User: The target is a DUF4298 domain-containing protein from Bacillota.

Target sequence: MNQIERIMHMEKILNDGTEAVNNLQKALLNYLKVKEQIEELSDYYGSKIWFQDYEDERNDKLPKDLNRGVLSEDGINTLLIDDFELQQMIKAIQIQNINEQ

Starting minibinder: MRKETFLDVMFAQMLRRYGEELSPEELEIFEELYRIYAAIVDSLSEREERKRIIKAGIEVLKRYLLGTIMAKER

Predicted starting complex, target first:
Amino acid sequence: MNQIERIMHMEKILNDGTEAVNNLQKALLNYLKVKEQIEELSDYYGSKIWFQDYEDERNDKLPKDLNRGVLSEDGINTLLIDDFELQQMIKAIQIQNINEQ
Amino acid sequence: MRKETFLDVMFAQMLRRYGEELSPEELEIFEELYRIYAAIVDSLSEREERKRIIKAGIEVLKRYLLGTIMAKER
Repeated sequence: MNQIERIMHMEKILNDGTEAVNNLQKALLNYLKVKEQIEELSDYYGSKIWFQDYEDERNDKLPKDLNRGVLSEDGINTLLIDDFELQQMIKAIQIQNINEQ
Repeated sequence: MRKETFLDVMFAQMLRRYGEELSPEELEIFEELYRIYAAIVDSLSEREERKRIIKAGIEVLKRYLLGTIMAKER
């Protein structure tokens, strides 16, 4: 790799790396804003209150114009599974960074 | 060593919330339902297939609790 090729290669890495780091940082900051709210949703899911609300929906006791995706079969469940998988990915990245220094 | 799945997490949470409200017979069925779905998940390698079975297992456990505990509270 001659001098010009080396400089072009390193410039591409700098630009790609800068973009990737900035995008991930923005996404992580947004995620941190909602993380405690996701935990509140997790506490609601499968609670006695959630089961009561689920039953009331099935018995047509709730207003017809209420958005009620949280009472669907897959609504909360899908988010919590995806959040769990995201947490596992974050842990895997942290372990990799420690081992590689 | 077996990596924890969300099915395992939800099973443990449901036990903490409701384990003492289940009879010994109900608890045995609840645990067996979990073991069946956990074994299916452990037999699968594809991410999307595992996720689908994890969702199904959580739903079955949820419906069992609804049919036992919540029915008693009416």

Reply: All the structures and binding outcomes here are computed predictions, not measurements.

User: The first variant makes the binder edits Q13->N and R63->D. Q13 grazes target S42 and Y45, while R63 forms a salt bridge with target E73. What happens?

Reply: It ranks about the same, so the starting design stays. N13 has no lasting contact, and D63 puts a negative charge near target E73. That looks unfavorable, so the tie suggests this salt bridge is dispensable here.

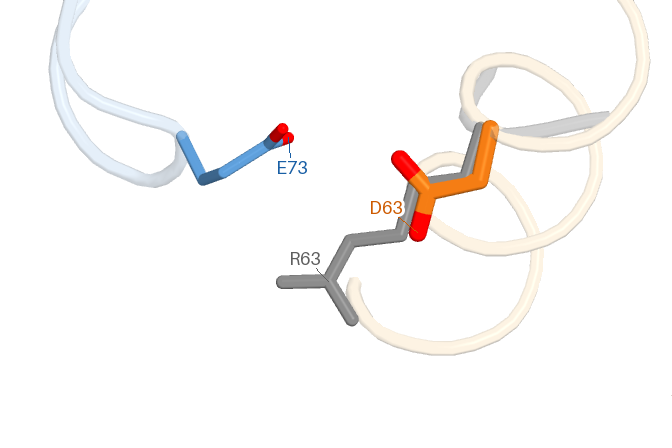
R63->D is shown beside target E73, with the old side chain gray, the new one orange and the target blue. Each close-up shows one of several predicted models, with close polar atoms joined by dashes; the discussion ignores those that don't recur across predictions.

User: What about Q13->E with K55->R? Besides Q13's light contacts, this involves K55, which hydrogen-bonds to target T78 and rests against T78 and I81.

Reply: Again the ranking is essentially unchanged, and neither edit is kept. E13 finds no steady partner, while R55 lies against target N77 and I81, with a backbone hydrogen bond to N77. The new contacts may simply substitute for the old.

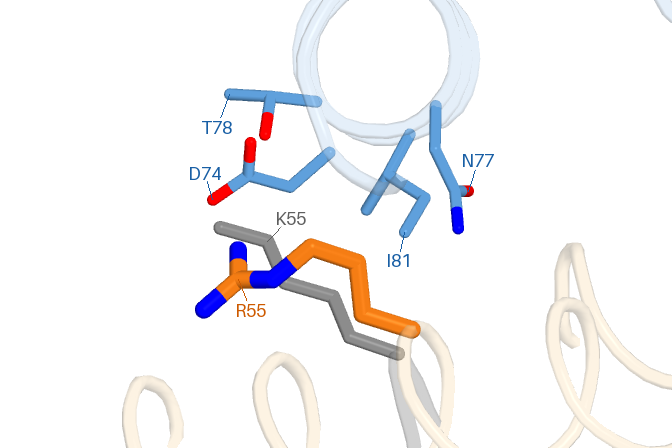
K55->R is shown with target D74, N77, T78 and I81.

User: Binder E59, on helix 3, sits near the similarly charged target E73 and D74. How does E59->R do?

Reply: It ranks better and becomes the best design so far. R59 forms a salt bridge with target E73, and binder K55 gains one with target D74. Replacing repulsion with attraction at this acidic patch is the likely reason.

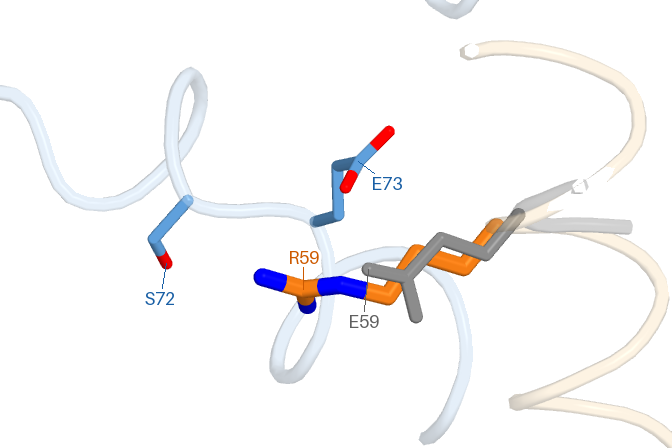
E59->R is shown with target S72 and E73.

User: With R59 carried forward, what do F6->V and I58->H do? F6, on helix 1, nestles against target L80, I81 and F84, and I58 meets target N77.

Reply: The variant ranks far worse. Its placement on the target is too uncertain to describe new contacts. Valine may be too small for the hydrophobic patch, and histidine may fit poorly in place of isoleucine, but their effects cannot be separated.

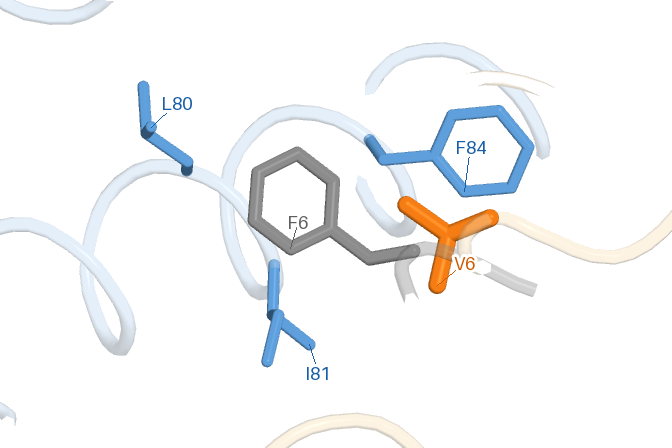
F6->V is shown with target L80, I81 and F84.

User: Consider R59->K with L65->Y. R59 pairs with target E73, and L65 only brushes target F51.

Reply: This ranks level with the best design so far, which stays in place. K59 rests against target E73, and Y65 makes no consistent contact. Lysine preserves the positive charge, which may matter more than the particular salt bridge.

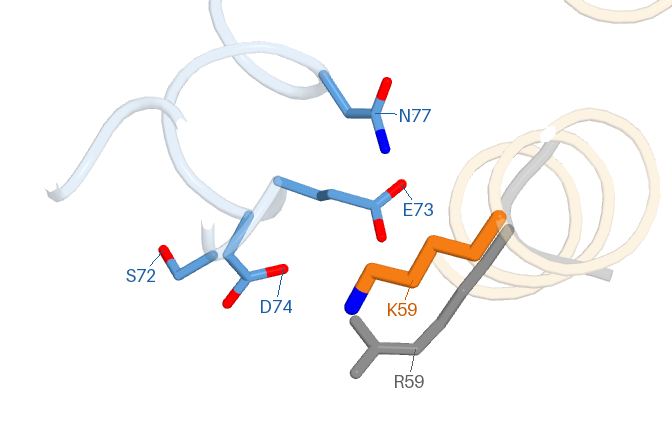
R59->K is shown with target S72, E73, D74 and N77.

User: And R47->H with R63->I? R47 has salt bridges to target D82 and E85. R63 has one to target E73, plus a hydrogen bond to target Y54.

Reply: Together they rank worse. H47 touches and hydrogen-bonds to target E85, while I63 has no stable contact. Removing positive charges opposite an acidic surface probably hurts. The earlier tolerance of D63 points toward position 47, though neither edit is tested alone.

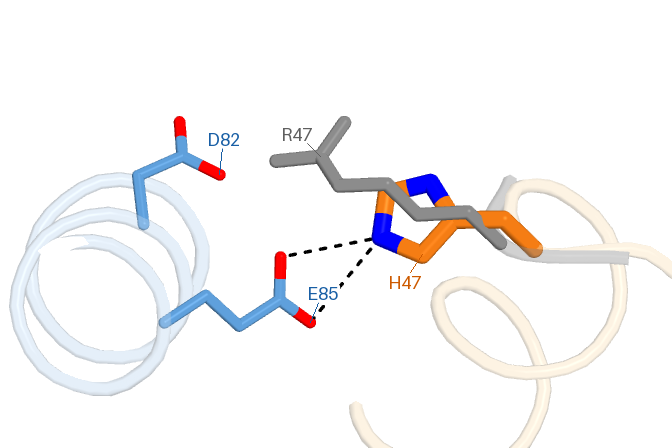
R47->H is shown with target D82 and E85.

User: How do F6->Y and Y18->D fare? F6 covers target L80, I81 and F84. Y18, also on helix 1, lies against target K48 and F51 and hydrogen-bonds to the backbone of G46 and K48.

Reply: They rank far worse. Y6 keeps the same hydrophobic partners, but D18 holds none of tyrosine's contacts. That makes the short, charged aspartate the likelier cause, although a cost from Y6's added hydroxyl remains possible.

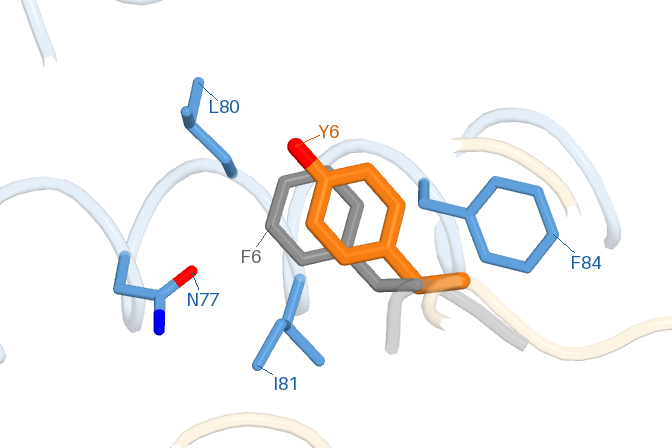
F6->Y is shown with target N77, L80, I81 and F84.

User: What does F6->L do alone, at that same patch of target L80, I81 and F84?

Reply: Leucine ranks worse. It reaches the same residues, so the contact partners alone do not explain the result. Phenylalanine's broad aromatic ring may cover the patch more fully than a smaller, branched side chain.

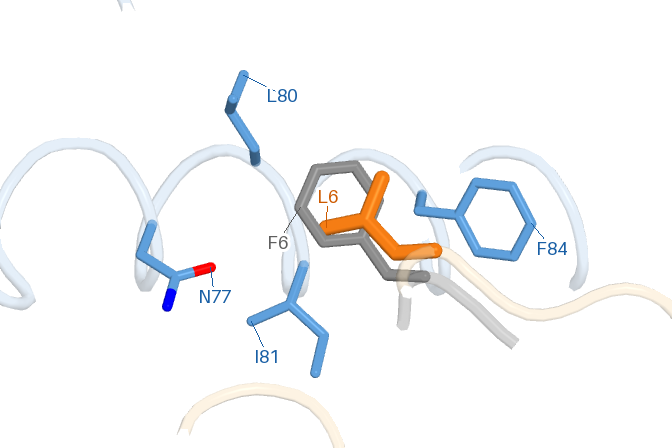
F6->L is shown with target N77, L80, I81 and F84.

User: Take E4->L with L66->M. E4, in a binder loop, has a backbone hydrogen bond to target Q88. L66, on helix 3, leans on target F51, Y54 and E55.

Reply: The pair ranks worse. L4 settles against target F84, while M66 contacts target K48 and F51 and leaves Y54 and E55. The lost contacts may outweigh the gained ones, but either edit could be responsible.

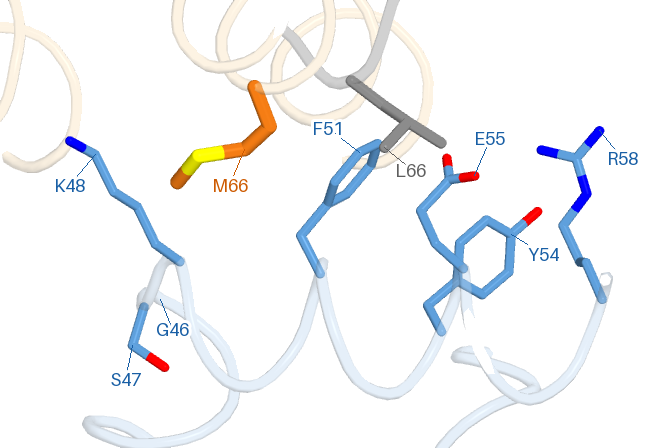
L66->M is shown with nearby target residues including K48, F51, Y54 and E55.

User: What if Y18->R alone replaces the tyrosine that engages target G46, K48 and F51?

Reply: That ranks worse. R18 makes no sustained contact, and neighboring binder R17 loses its hydrogen bonds to the backbone of target D43 and Y45, although it gains a salt bridge with D43. Arginine probably cannot reproduce the ring's fit, and target K48 may repel it.

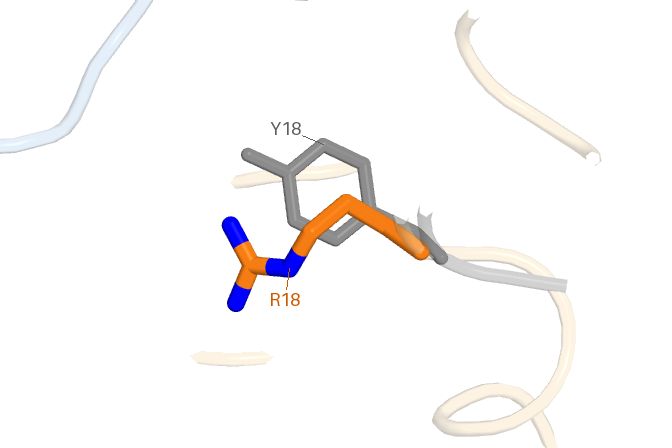
Y18->R is shown with the old binder overlaid on the new pose and no target residues drawn.

User: R17 itself hydrogen-bonds to the backbone of target D43, Y45 and G46. What comes of R17->Q?

Reply: The design ranks worse, and Q17 has no steady hold on the target. Arginine is long and can donate hydrogen bonds to several backbone carbonyls at once. The shorter, neutral glutamine probably cannot span this site.

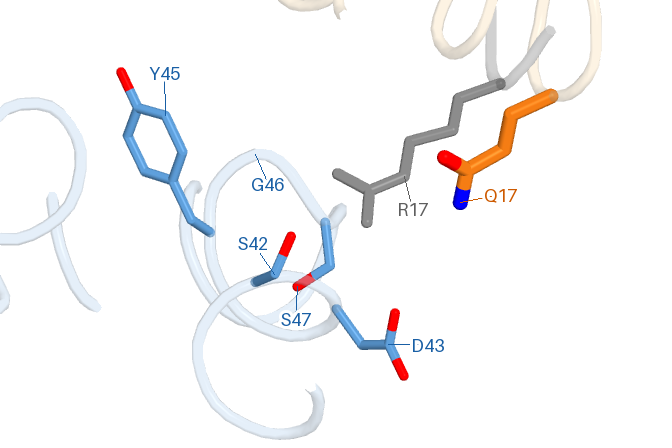
R17->Q is shown with target S42, D43, Y45, G46 and S47.

User: Farther along helix 1, E21 forms a salt bridge with target K48. How about E21->Q?

Reply: The ranking hardly moves, so E21 stays. Q21 only skims target K48. The salt bridge seems to contribute little, as is common for charge pairs that compete with water.

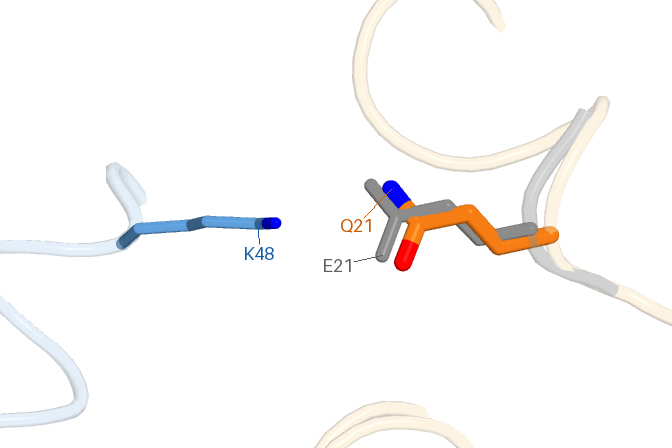
E21->Q is shown with target K48.

User: Suppose V9->M comes with R17->F. V9 sits against target F84, and R17 has those bonds to the target backbone.

Reply: This variant ranks worse. M9 still meets target F84, but F17 makes only glancing contact with target G46. Phenylalanine's side chain cannot supply arginine's hydrogen bonds, a likely cost given the glutamine result, though M9 may contribute too.

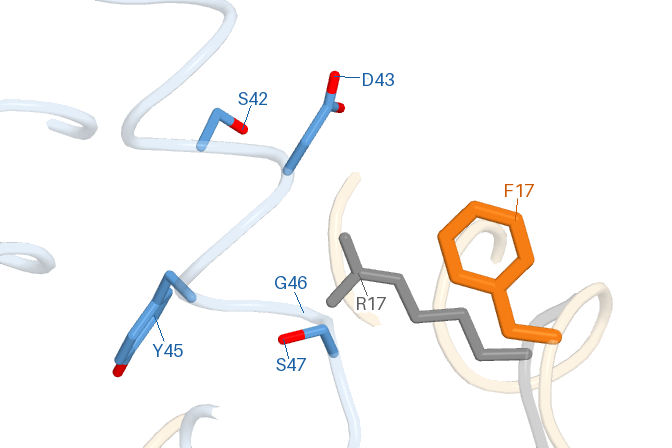
R17->F is shown with target S42, D43, Y45, G46 and S47.

User: What about Y18->W with L66->F? Y18 engages target G46, K48 and F51, while L66 touches target F51, Y54 and E55.

Reply: The combination ranks worse. W18 just grazes target G46 and K48, F66 retains only target F51, and binder E21 loses its salt bridge. The bulkier rings may fit this surface poorly, but this variant cannot say which matters more.

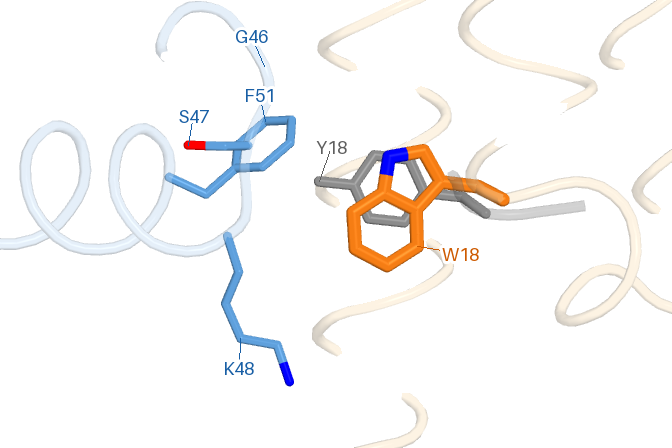
Y18->W, from the paired variant, is shown with target G46, S47, K48 and F51.

User: And Y18->W alone, starting from the same tyrosine contacts?

Reply: It also ranks worse than the best design so far. W18 lies against target K48 and F51 but lacks tyrosine's backbone hydrogen bonds. Binder R17 also loses its bond to target G46, and binder E21 its salt bridge. An aromatic ring alone seems insufficient, with tyrosine's shape and hydrogen bonding both likely to count.

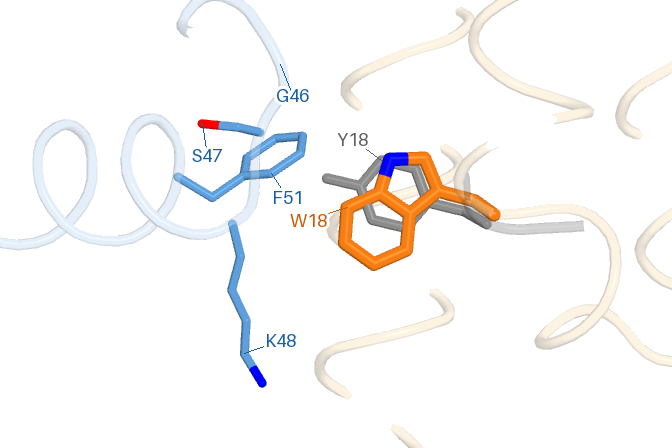
Y18->W alone is shown with target G46, S47, K48 and F51.

User: How does L66->Q do, where leucine rests on target F51, Y54 and E55?

Reply: Glutamine ranks better, so Q66 joins R59 in the best design so far. It stays against target F51 and Y54 and adds a hydrogen bond to E55, while binder R63 now leans on target Y54. Glutamine probably suits this mixed surface because it can contact the rings while offering its amide to the acid.

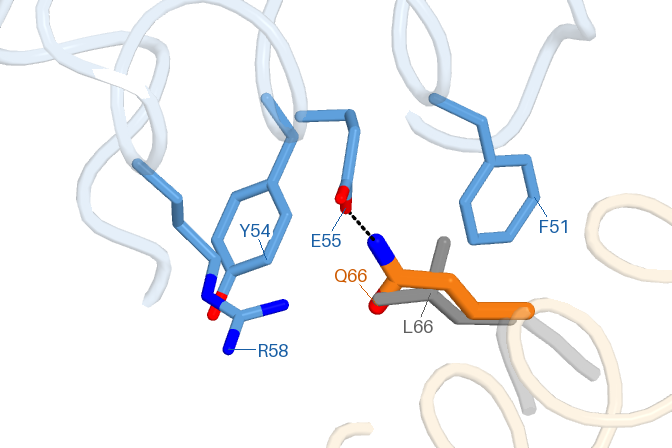
L66->Q is shown with target F51, Y54, E55 and R58.

User: On that design, R17 still bonds to the backbone of target D43, Y45 and G46. What does R17->E do?

Reply: It ranks far worse. E17 has no lasting contact, and binder R47 and K55 lose salt bridges to target D82 and D74, respectively, though R59 gains one to D74. A carboxylate cannot donate the original hydrogen bonds and is probably repelled by the carbonyl oxygens and target D43.

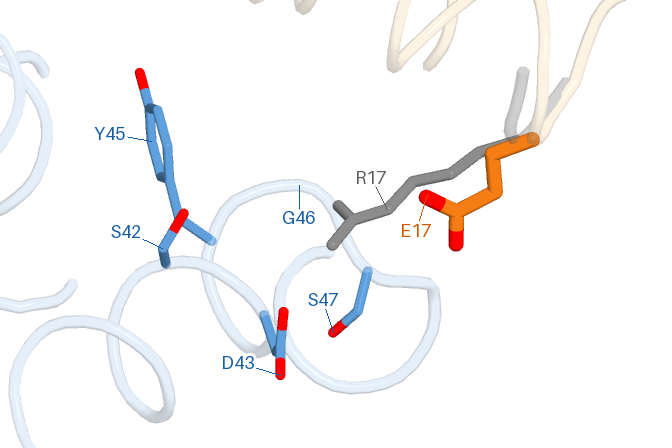
R17->E is shown with target S42, D43, Y45, G46 and S47.

User: What about Q66->E? Q66 touches target F51 and Y54 and hydrogen-bonds to target E55.

Reply: Glutamate ranks worse, so Q66 stays. E66 keeps the aromatic contacts but brings a negative charge beside target E55. Since the side chains are almost the same shape, trading a hydrogen bond for repulsion is the likely explanation.

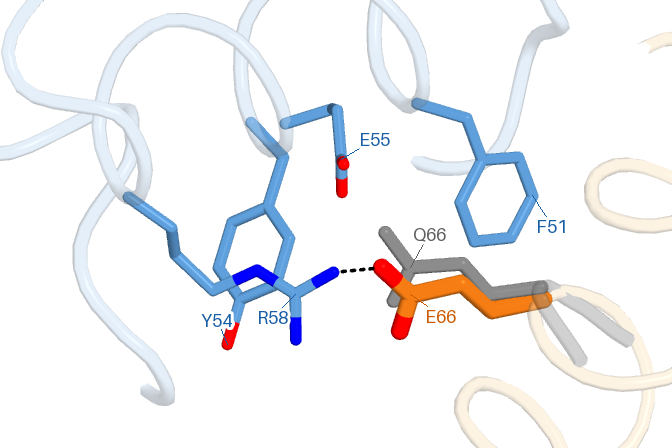
Q66->E is shown with target F51, Y54, E55 and R58.

User: How do E31->R and K62->N fare? E31, on helix 2, has no regular contact with the target. K62, on helix 3, lies against target Y45, G46 and F51.

Reply: The variant ranks better, and both edits are kept. N62 hydrogen-bonds to target Y45 and E73 while still touching F51, and R31 has no steady target partner. Asparagine's compact amide plausibly explains the gain, but an indirect effect of R31 on charge or folding cannot be excluded.

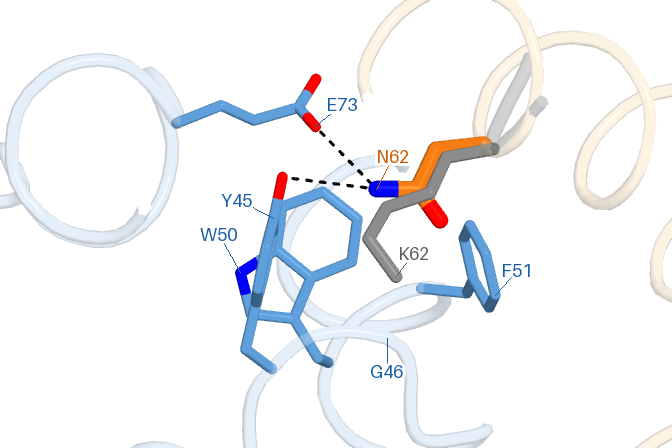
K62->N is shown with target Y45, G46, W50, F51 and E73.

User: Which design is best overall?

Reply: The one carrying E31->R, E59->R, K62->N and L66->Q. It ranks far better than the start, and its interface is predicted with confidence.

Final sequence: MRKETFLDVMFAQMLRRYGEELSPEELEIFRELYRIYAAIVDSLSEREERKRIIKAGIRVLNRYLQGTIMAKER

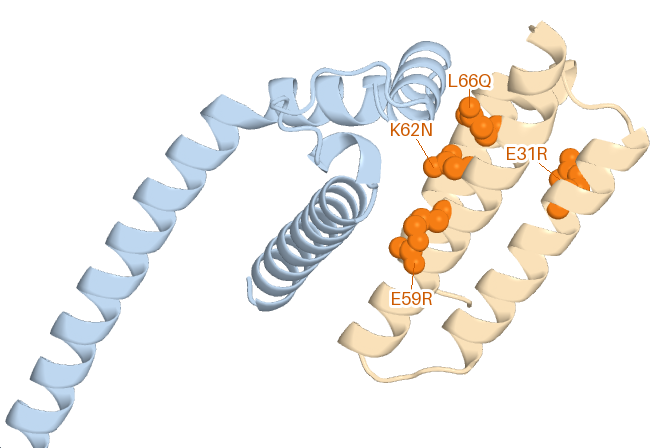
The final complex is shown with the target pale blue, the binder pale orange and the side chains that differ from the start as orange spheres.

User: What does this target want from a binder?

Reply: On binder helix 1, the predictions favor phenylalanine at position 6 against target L80, I81 and F84. They also favor arginine at 17 to bond with the target backbone around D43 to G46, and tyrosine at 18 to combine backbone hydrogen bonds with contact against target K48 and F51. Every variant replacing one of these ranks worse, whereas positions 13 and 21 appear more tolerant.

On helix 3, they favor positive charge facing the target's acids: arginine, or perhaps lysine, at 59 near target E73 and D74, and probably arginine at 47 near target D82 and E85. Where the target mixes aromatic and acidic residues, they favor neutral amides, namely glutamine at 66 and, less certainly, asparagine at 62.

The predictions argue against acidic side chains at binder positions 17, 59 and 66, and probably 18. They also disfavor shrinking F6, or replacing R17 or Y18 with side chains that give up their hydrogen bonds to the target backbone.